How can a nanobody's loops grip a small protein whose surface mixes greasy side chains, charged groups and strand backbone? Each kind of group needs a suitable partner to make up for the water it sheds. The target here is the sulfur carrier protein ThiS from an uncultured Bilophila species.

Target: MPDPETPVPRDGRFLVDGQPHEAFMNITVNGEITVCSEGATLLDLILRLGLSPEKIVVERNRDIVPAGTFAETALQDGDSLELLQFVGGG

Starting nanobody: QVQLQESGGGLVQAGGSLRLSCAASGGIDSSYAMGWFRQAPGKEREFVAASAGGFVRPYYADSVRGRFTISRDNAKNTVYLEMNSLKPEDTAVYYCAAVRIRFVTPNDPDDYNFWGQGTQVTVSS

All structures are model-generated, and effects on binding are predicted from those interfaces rather than measured. Residues are numbered sequentially along each chain, not by an antibody scheme.

At the start, the binder's CDR3 lies along target Val35, with binder Phe103 lodged among target residues including Cys36, Leu45 and Leu75. Each variant carries replacements in the binder and is compared with the parent sequence, the best design up to that point.

## Positions 55, 101 and 102

What does Phe55→Met + Ile101→Pro + Arg102→Glu do? The modelled interface deteriorates, and no reliable pose emerges. In the parent, binder Ile101 packs against target Phe24, Val35 and Cys36, while Arg102 pairs with target Asp44. Proline restricts the backbone and glutamate reverses a charge, but neither can be singled out.

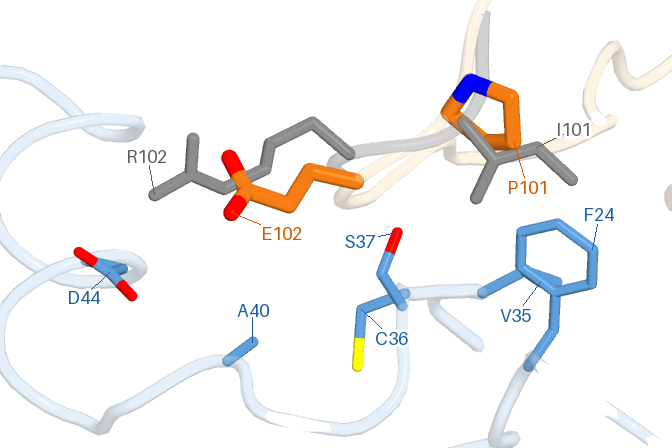
Ile101→Pro + Arg102→Glu laid onto the parent's pose near target Phe24, Val35 and Asp44, with old side chains gray, new ones orange and target residues blue. These views use one predicted model apiece and draw its polar contacts as dashes; some don't hold up in repeat predictions, and the text doesn't count them.

## Positions 59, 102 and 106

How does Tyr59→Asp + Arg102→Asp + Pro106→Leu fare? Computed binding goes up sharply, and this becomes the parent sequence. Binder position 102 leaves target Ser37 and Asp44 for a salt bridge and hydrogen bond with target Arg48, which binder Asp111 releases. Binder Phe103 gains a backbone bond to target Val35. Leu106 keeps proline's contact with that valine, while Asp59 gives up tyrosine's contacts. CDR3 may be better seated, though the credit belongs to the set.

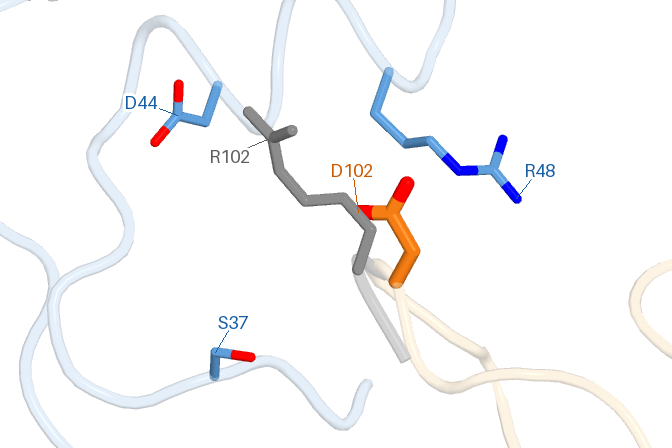
Arg102→Asp with target Ser37, Asp44 and Arg48.

## Position 106

Does Leu106→Ile matter? It is predicted to be neutral, so leucine stays. Both isomers rest against target Val35, which suggests that the position of the branch matters little here.

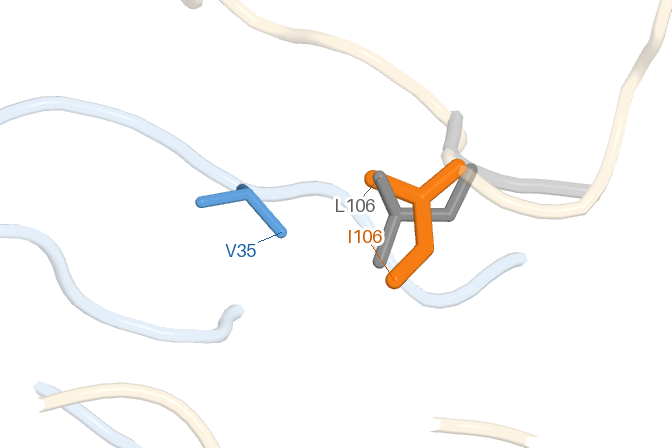
Leu106→Ile beside target Val35.

## Positions 104 to 106

What follows from Val104→Ile + Thr105→Asn + Leu106→Phe? The modelled interface deteriorates. Binder Ile104 keeps the backbone bond to target Val35, Phe106 still touches that valine, and Asn105 trades packing on target Glu32 for a hydrogen bond. However, binder Ala52 loses Val35, perhaps because the bulkier residues crowd the strand.

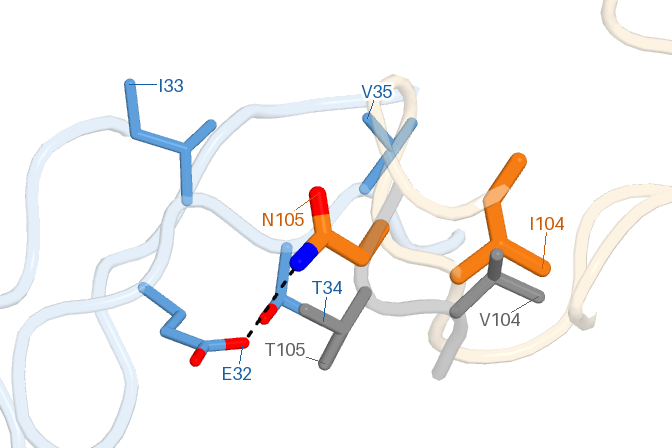
Val104→Ile + Thr105→Asn along target Glu32 to Val35.

## Position 102

What is the effect of Asp102→Glu? Computed binding goes down. The charge is the same, yet binder Glu102 only grazes target Arg48, and neighbouring Phe103 loses its backbone bond to target Val35. The extra methylene seems to spoil the loop's fit.

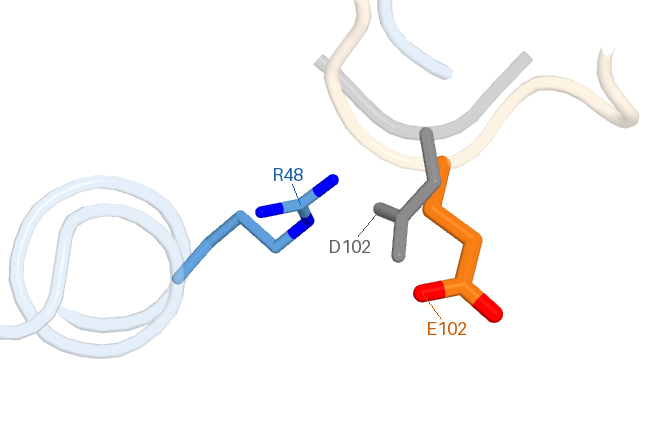
Asp102→Glu beside target Arg48.

## Position 55

How does Phe55→Arg turn out? It is predicted to be beneficial and is carried forward. This CDR2 residue exchanges packing against target Phe14 for a salt bridge with target Glu38, while binder Thr105 slips off target Glu32. A long, charged side chain plausibly suits this partly acidic patch better than a ring.

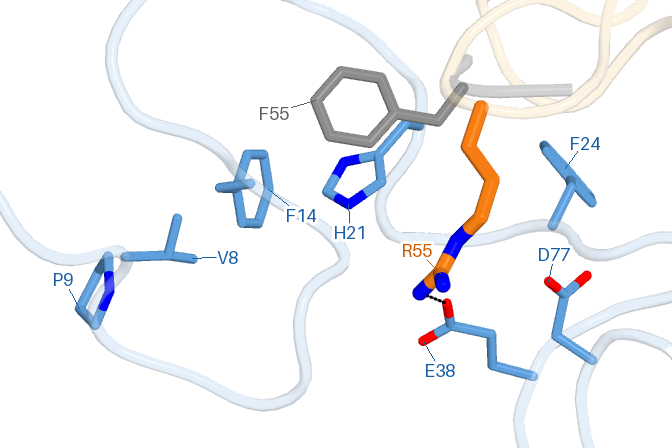
Phe55→Arg with target residues including Phe14, Glu38 and Asp77.

## Positions 31 and 53

What happens with Ser31→Arg + Gly53→Asp? The modelled interface deteriorates. Binder Arg31, like the serine, merely brushes target Phe24. Asp53 comes close to target His21, Glu22 and Phe24 without a firm interaction. Unpaired charges or lost glycine flexibility could be responsible.

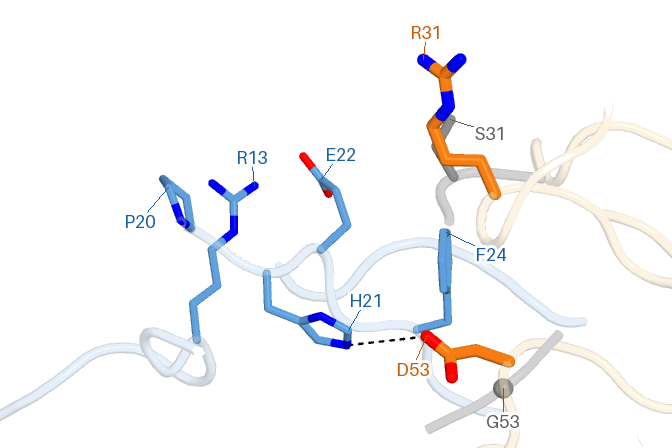
Ser31→Arg + Gly53→Asp near target His21, Glu22 and Phe24.

## Position 101

What does Ile101→Leu bring? Computed binding goes down. Both residues pack against target Phe24 and Val35, and binder Arg55 even gains contact with target Met25 and Asp77. The contacts do not explain the decline, although branching next to the backbone may help shape CDR3.

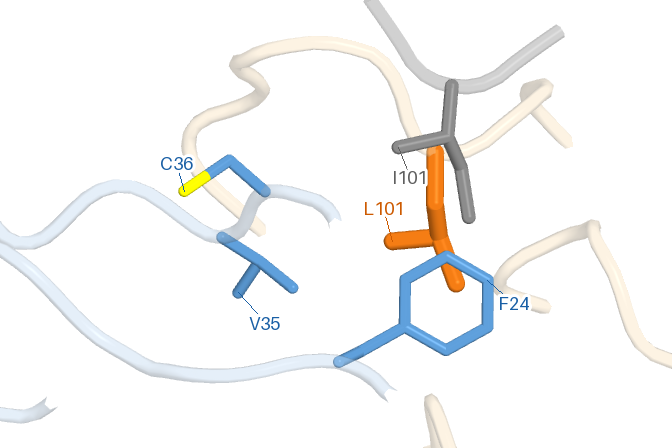
Ile101→Leu beside target Phe24, Val35 and Cys36.

## Position 56

How does the design respond to Val56→Trp? The replacement is predicted to be deleterious. Binder Trp56 keeps target Phe24 and Met25 but exchanges hydrophobic Val35 for polar Asn26. The indole may be too large to sit where valine does.

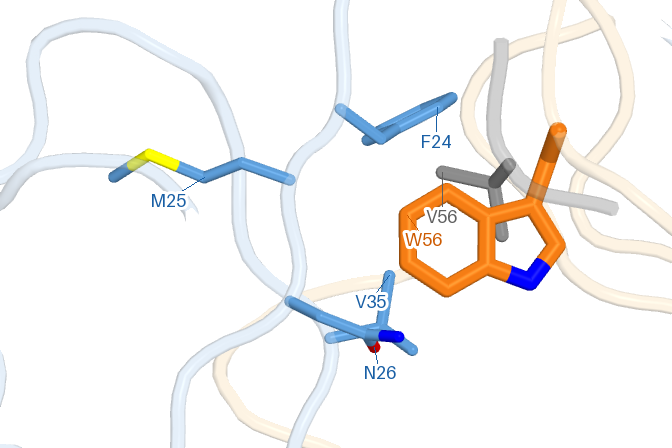
Val56→Trp near target Phe24, Met25, Asn26 and Val35, with the old binder laid onto the new pose.

## Position 33

What comes of Ala33→Leu? The modelled interface improves, giving a new parent sequence. In CDR1, leucine reaches target Val35, where alanine has no lasting contact. The pose also shifts: binder Arg57 gains a hydrogen bond to target Asn26 and a salt bridge with target Asp77, and binder Asp59 meets target Ile33. The benefit may come as much from this repositioning as from leucine's own packing.

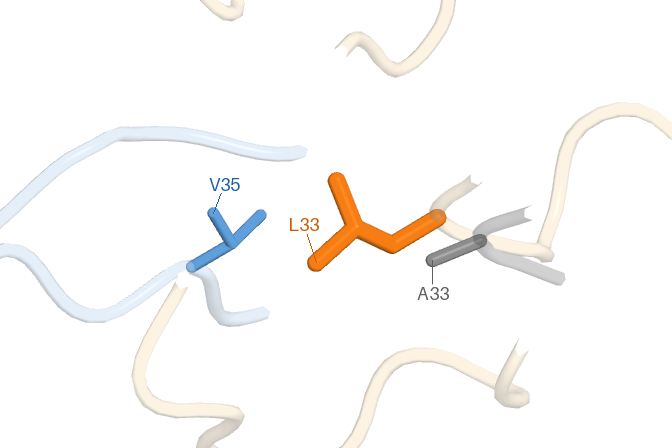
Ala33→Leu beside target Val35.

## Positions 56, 59 and 101

Where does Val56→Gly + Asp59→Tyr + Ile101→Val lead? Computed binding is essentially unchanged, and the parent is kept. Binder Gly56 surrenders valine's packing, Tyr59 contacts target Asn26 and Val35 instead of Ile33, and Val101 retains isoleucine's partners. As the pose moves, binder Leu33 leaves target Val35, Arg55 loses its salt bridge and Arg57 its hydrogen bond. Gains and losses may cancel.

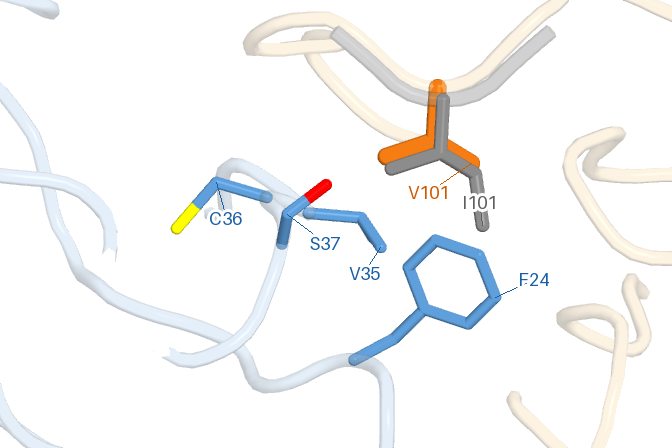
Ile101→Val with target Phe24, Val35, Cys36 and Ser37.

## Lysine at position 33

What about Leu33→Lys? Computed binding goes down steeply. Binder Lys33 lies against target Phe24 instead of Val35, and the pose shifts. New packing appears elsewhere, but binder Arg57 loses target Asn26 and Asp77, and binder Asp59 loses target Ile33. A charge is probably costly in these hydrophobic surroundings.

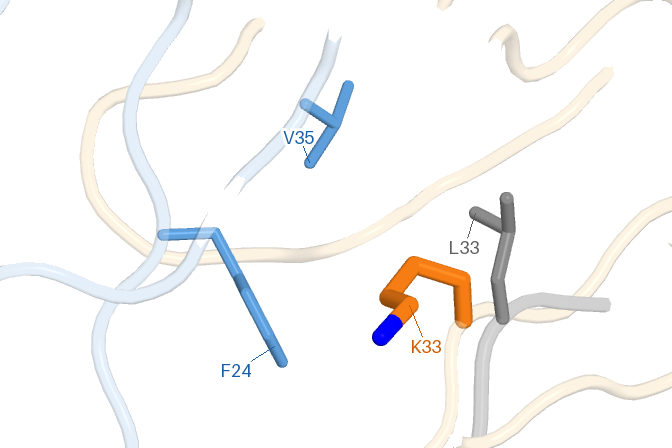
Leu33→Lys near target Phe24 and Val35.

## Position 102 revisited

How does Asp102→Glu behave in the current parent? It is again predicted to be deleterious. This time binder Glu102 keeps the salt bridge to target Arg48, though not the backbone hydrogen bond. Binder Phe103 loses target Leu75 and its backbone bond to target Val35, and binder Leu33 also leaves that valine. Both glutamate comparisons suggest that length matters as well as charge.

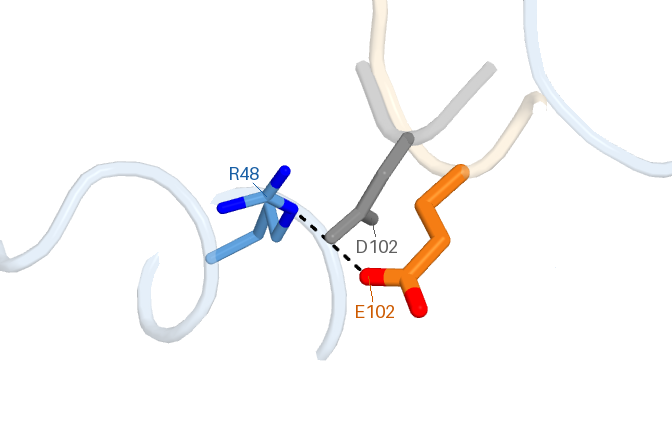
Asp102→Glu with target Arg48.

## Positions 101 and 107

What is the result of Ile101→Trp + Asn107→Lys? The modelled interface deteriorates severely. Binder Trp101 keeps target Phe24 but trades Val35 and Cys36 for Ser37. Lys107 finds no steady partner, and binder Asp59 loses target Ile33. An oversized ring is the likelier cause, since Asn107 hardly reaches the target, but the two are not tested apart.

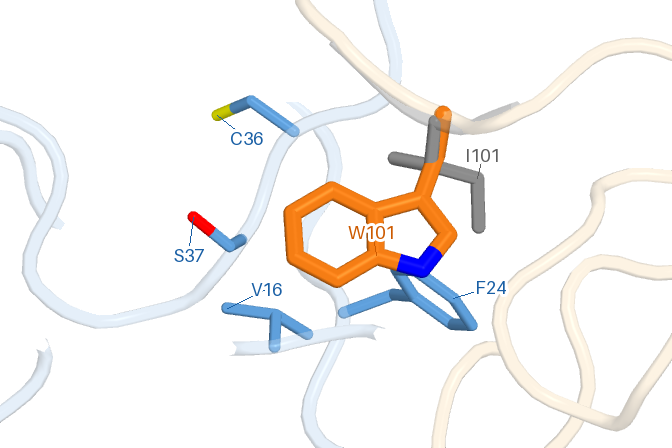
Ile101→Trp near target Phe24, Cys36 and Ser37, with the old binder laid onto the new pose.

## Position 30

Does Ser30→Ala make a difference? It is predicted to be neutral and is not retained. Binder Ser30 only skims target Phe24, whereas alanine rests on target Glu22. Binder Leu33 loses target Val35 with no net penalty, so that contact alone may be worth little.

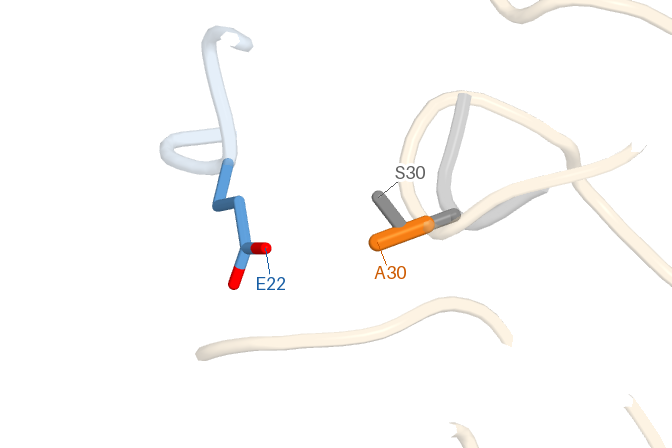
Ser30→Ala beside target Glu22.

## Positions 56 and 107

What does Val56→Gly + Asn107→Met produce? Computed binding goes up, and both replacements are kept. Binder Gly56 gives up valine's packing on target Phe24, Met25 and Val35, while Met107 makes no stable contact. In the shifted pose, binder Ala52 packs against Phe24, and binder Arg55 contacts target Ala23 and bonds backbone to backbone with target Glu22. Binder Leu33, Arg57 and Asp59 each give up an interaction. Glycine may let CDR2 settle differently, but it appears only in combinations, one of them neutral.

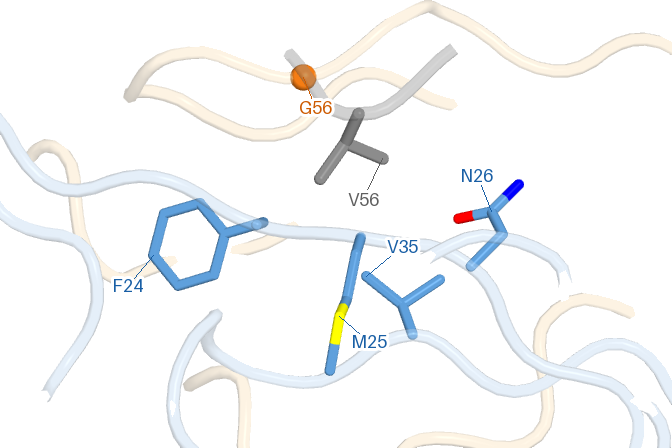
Val56→Gly with target Phe24, Met25, Asn26 and Val35.

## Position 55 revisited

What changes with Arg55→Asn? The modelled interface holds level, and arginine stays. Binder Arg55 packs against target His21 and Ala23 and bonds to the backbone of target Glu22 and Phe24, whereas asparagine just grazes Glu22. The contacts do not explain the tie, but arginine appears dispensable in this pose.

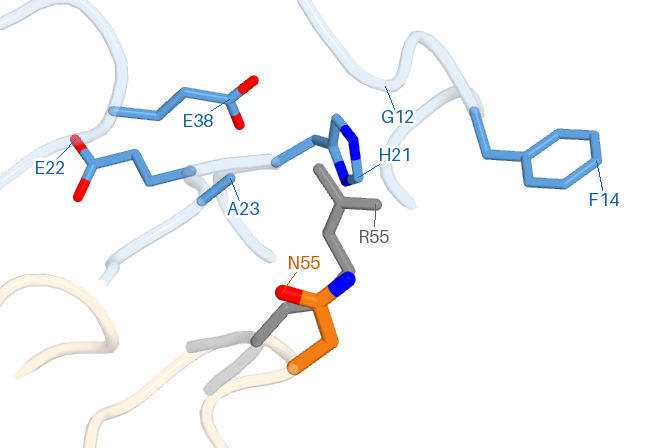
Arg55→Asn near target His21, Glu22, Ala23 and Glu38.

## What the target asks of a binder

The best design overall is the Val56→Gly + Asn107→Met variant, whose modelled interface is confident and far better than the starting one. In total it carries Ala33→Leu + Phe55→Arg + Val56→Gly + Tyr59→Asp + Arg102→Asp + Pro106→Leu + Asn107→Met.

Final nanobody: QVQLQESGGGLVQAGGSLRLSCAASGGIDSSYLMGWFRQAPGKEREFVAASAGGRGRPDYADSVRGRFTISRDNAKNTVYLEMNSLKPEDTAVYYCAAVRIDFVTLMDPDDYNFWGQGTQVTVSS

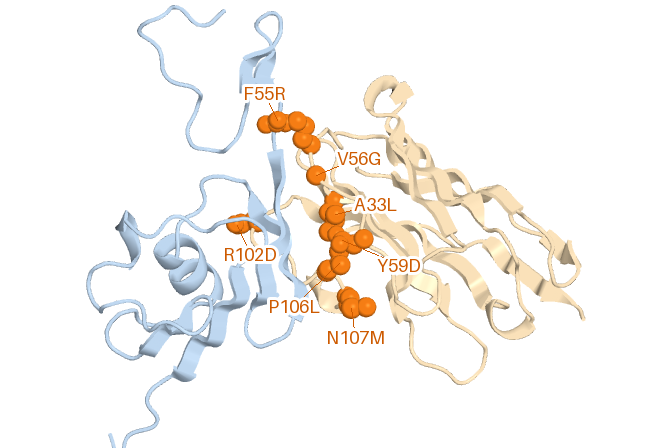
The final complex, with the target pale blue, the binder pale orange and side chains that differ from the start as orange spheres.

The predictions favor a CDR3 that pairs with the target's strand, through backbone bonds from binder Phe103 and Val104 to target Val35 and from binder Leu106 to target Ile33. Phe103 sits among target Ile27, Cys36, Leu45, Leu75 and their neighbours, although it is never varied. Around it, the preferred binder residues are isoleucine at 101 against target Phe24, Val35 and Cys36, a short aspartate at 102 for target Arg48, and leucine or isoleucine at 106.

In the binder's other loops, the predictions favor leucine at 33 over alanine or lysine, and a small residue at 56. Position 55 prefers arginine to phenylalanine, with asparagine equally acceptable in the final pose. There, binder Arg57 pairs with target Asp77, and binder Asp59 hydrogen-bonds to target Asn26.

The models argue against lysine at binder position 33, tryptophan at 56, leucine at 101 and glutamate at 102. Proline and tryptophan at 101 are also suspect, though seen only alongside other replacements.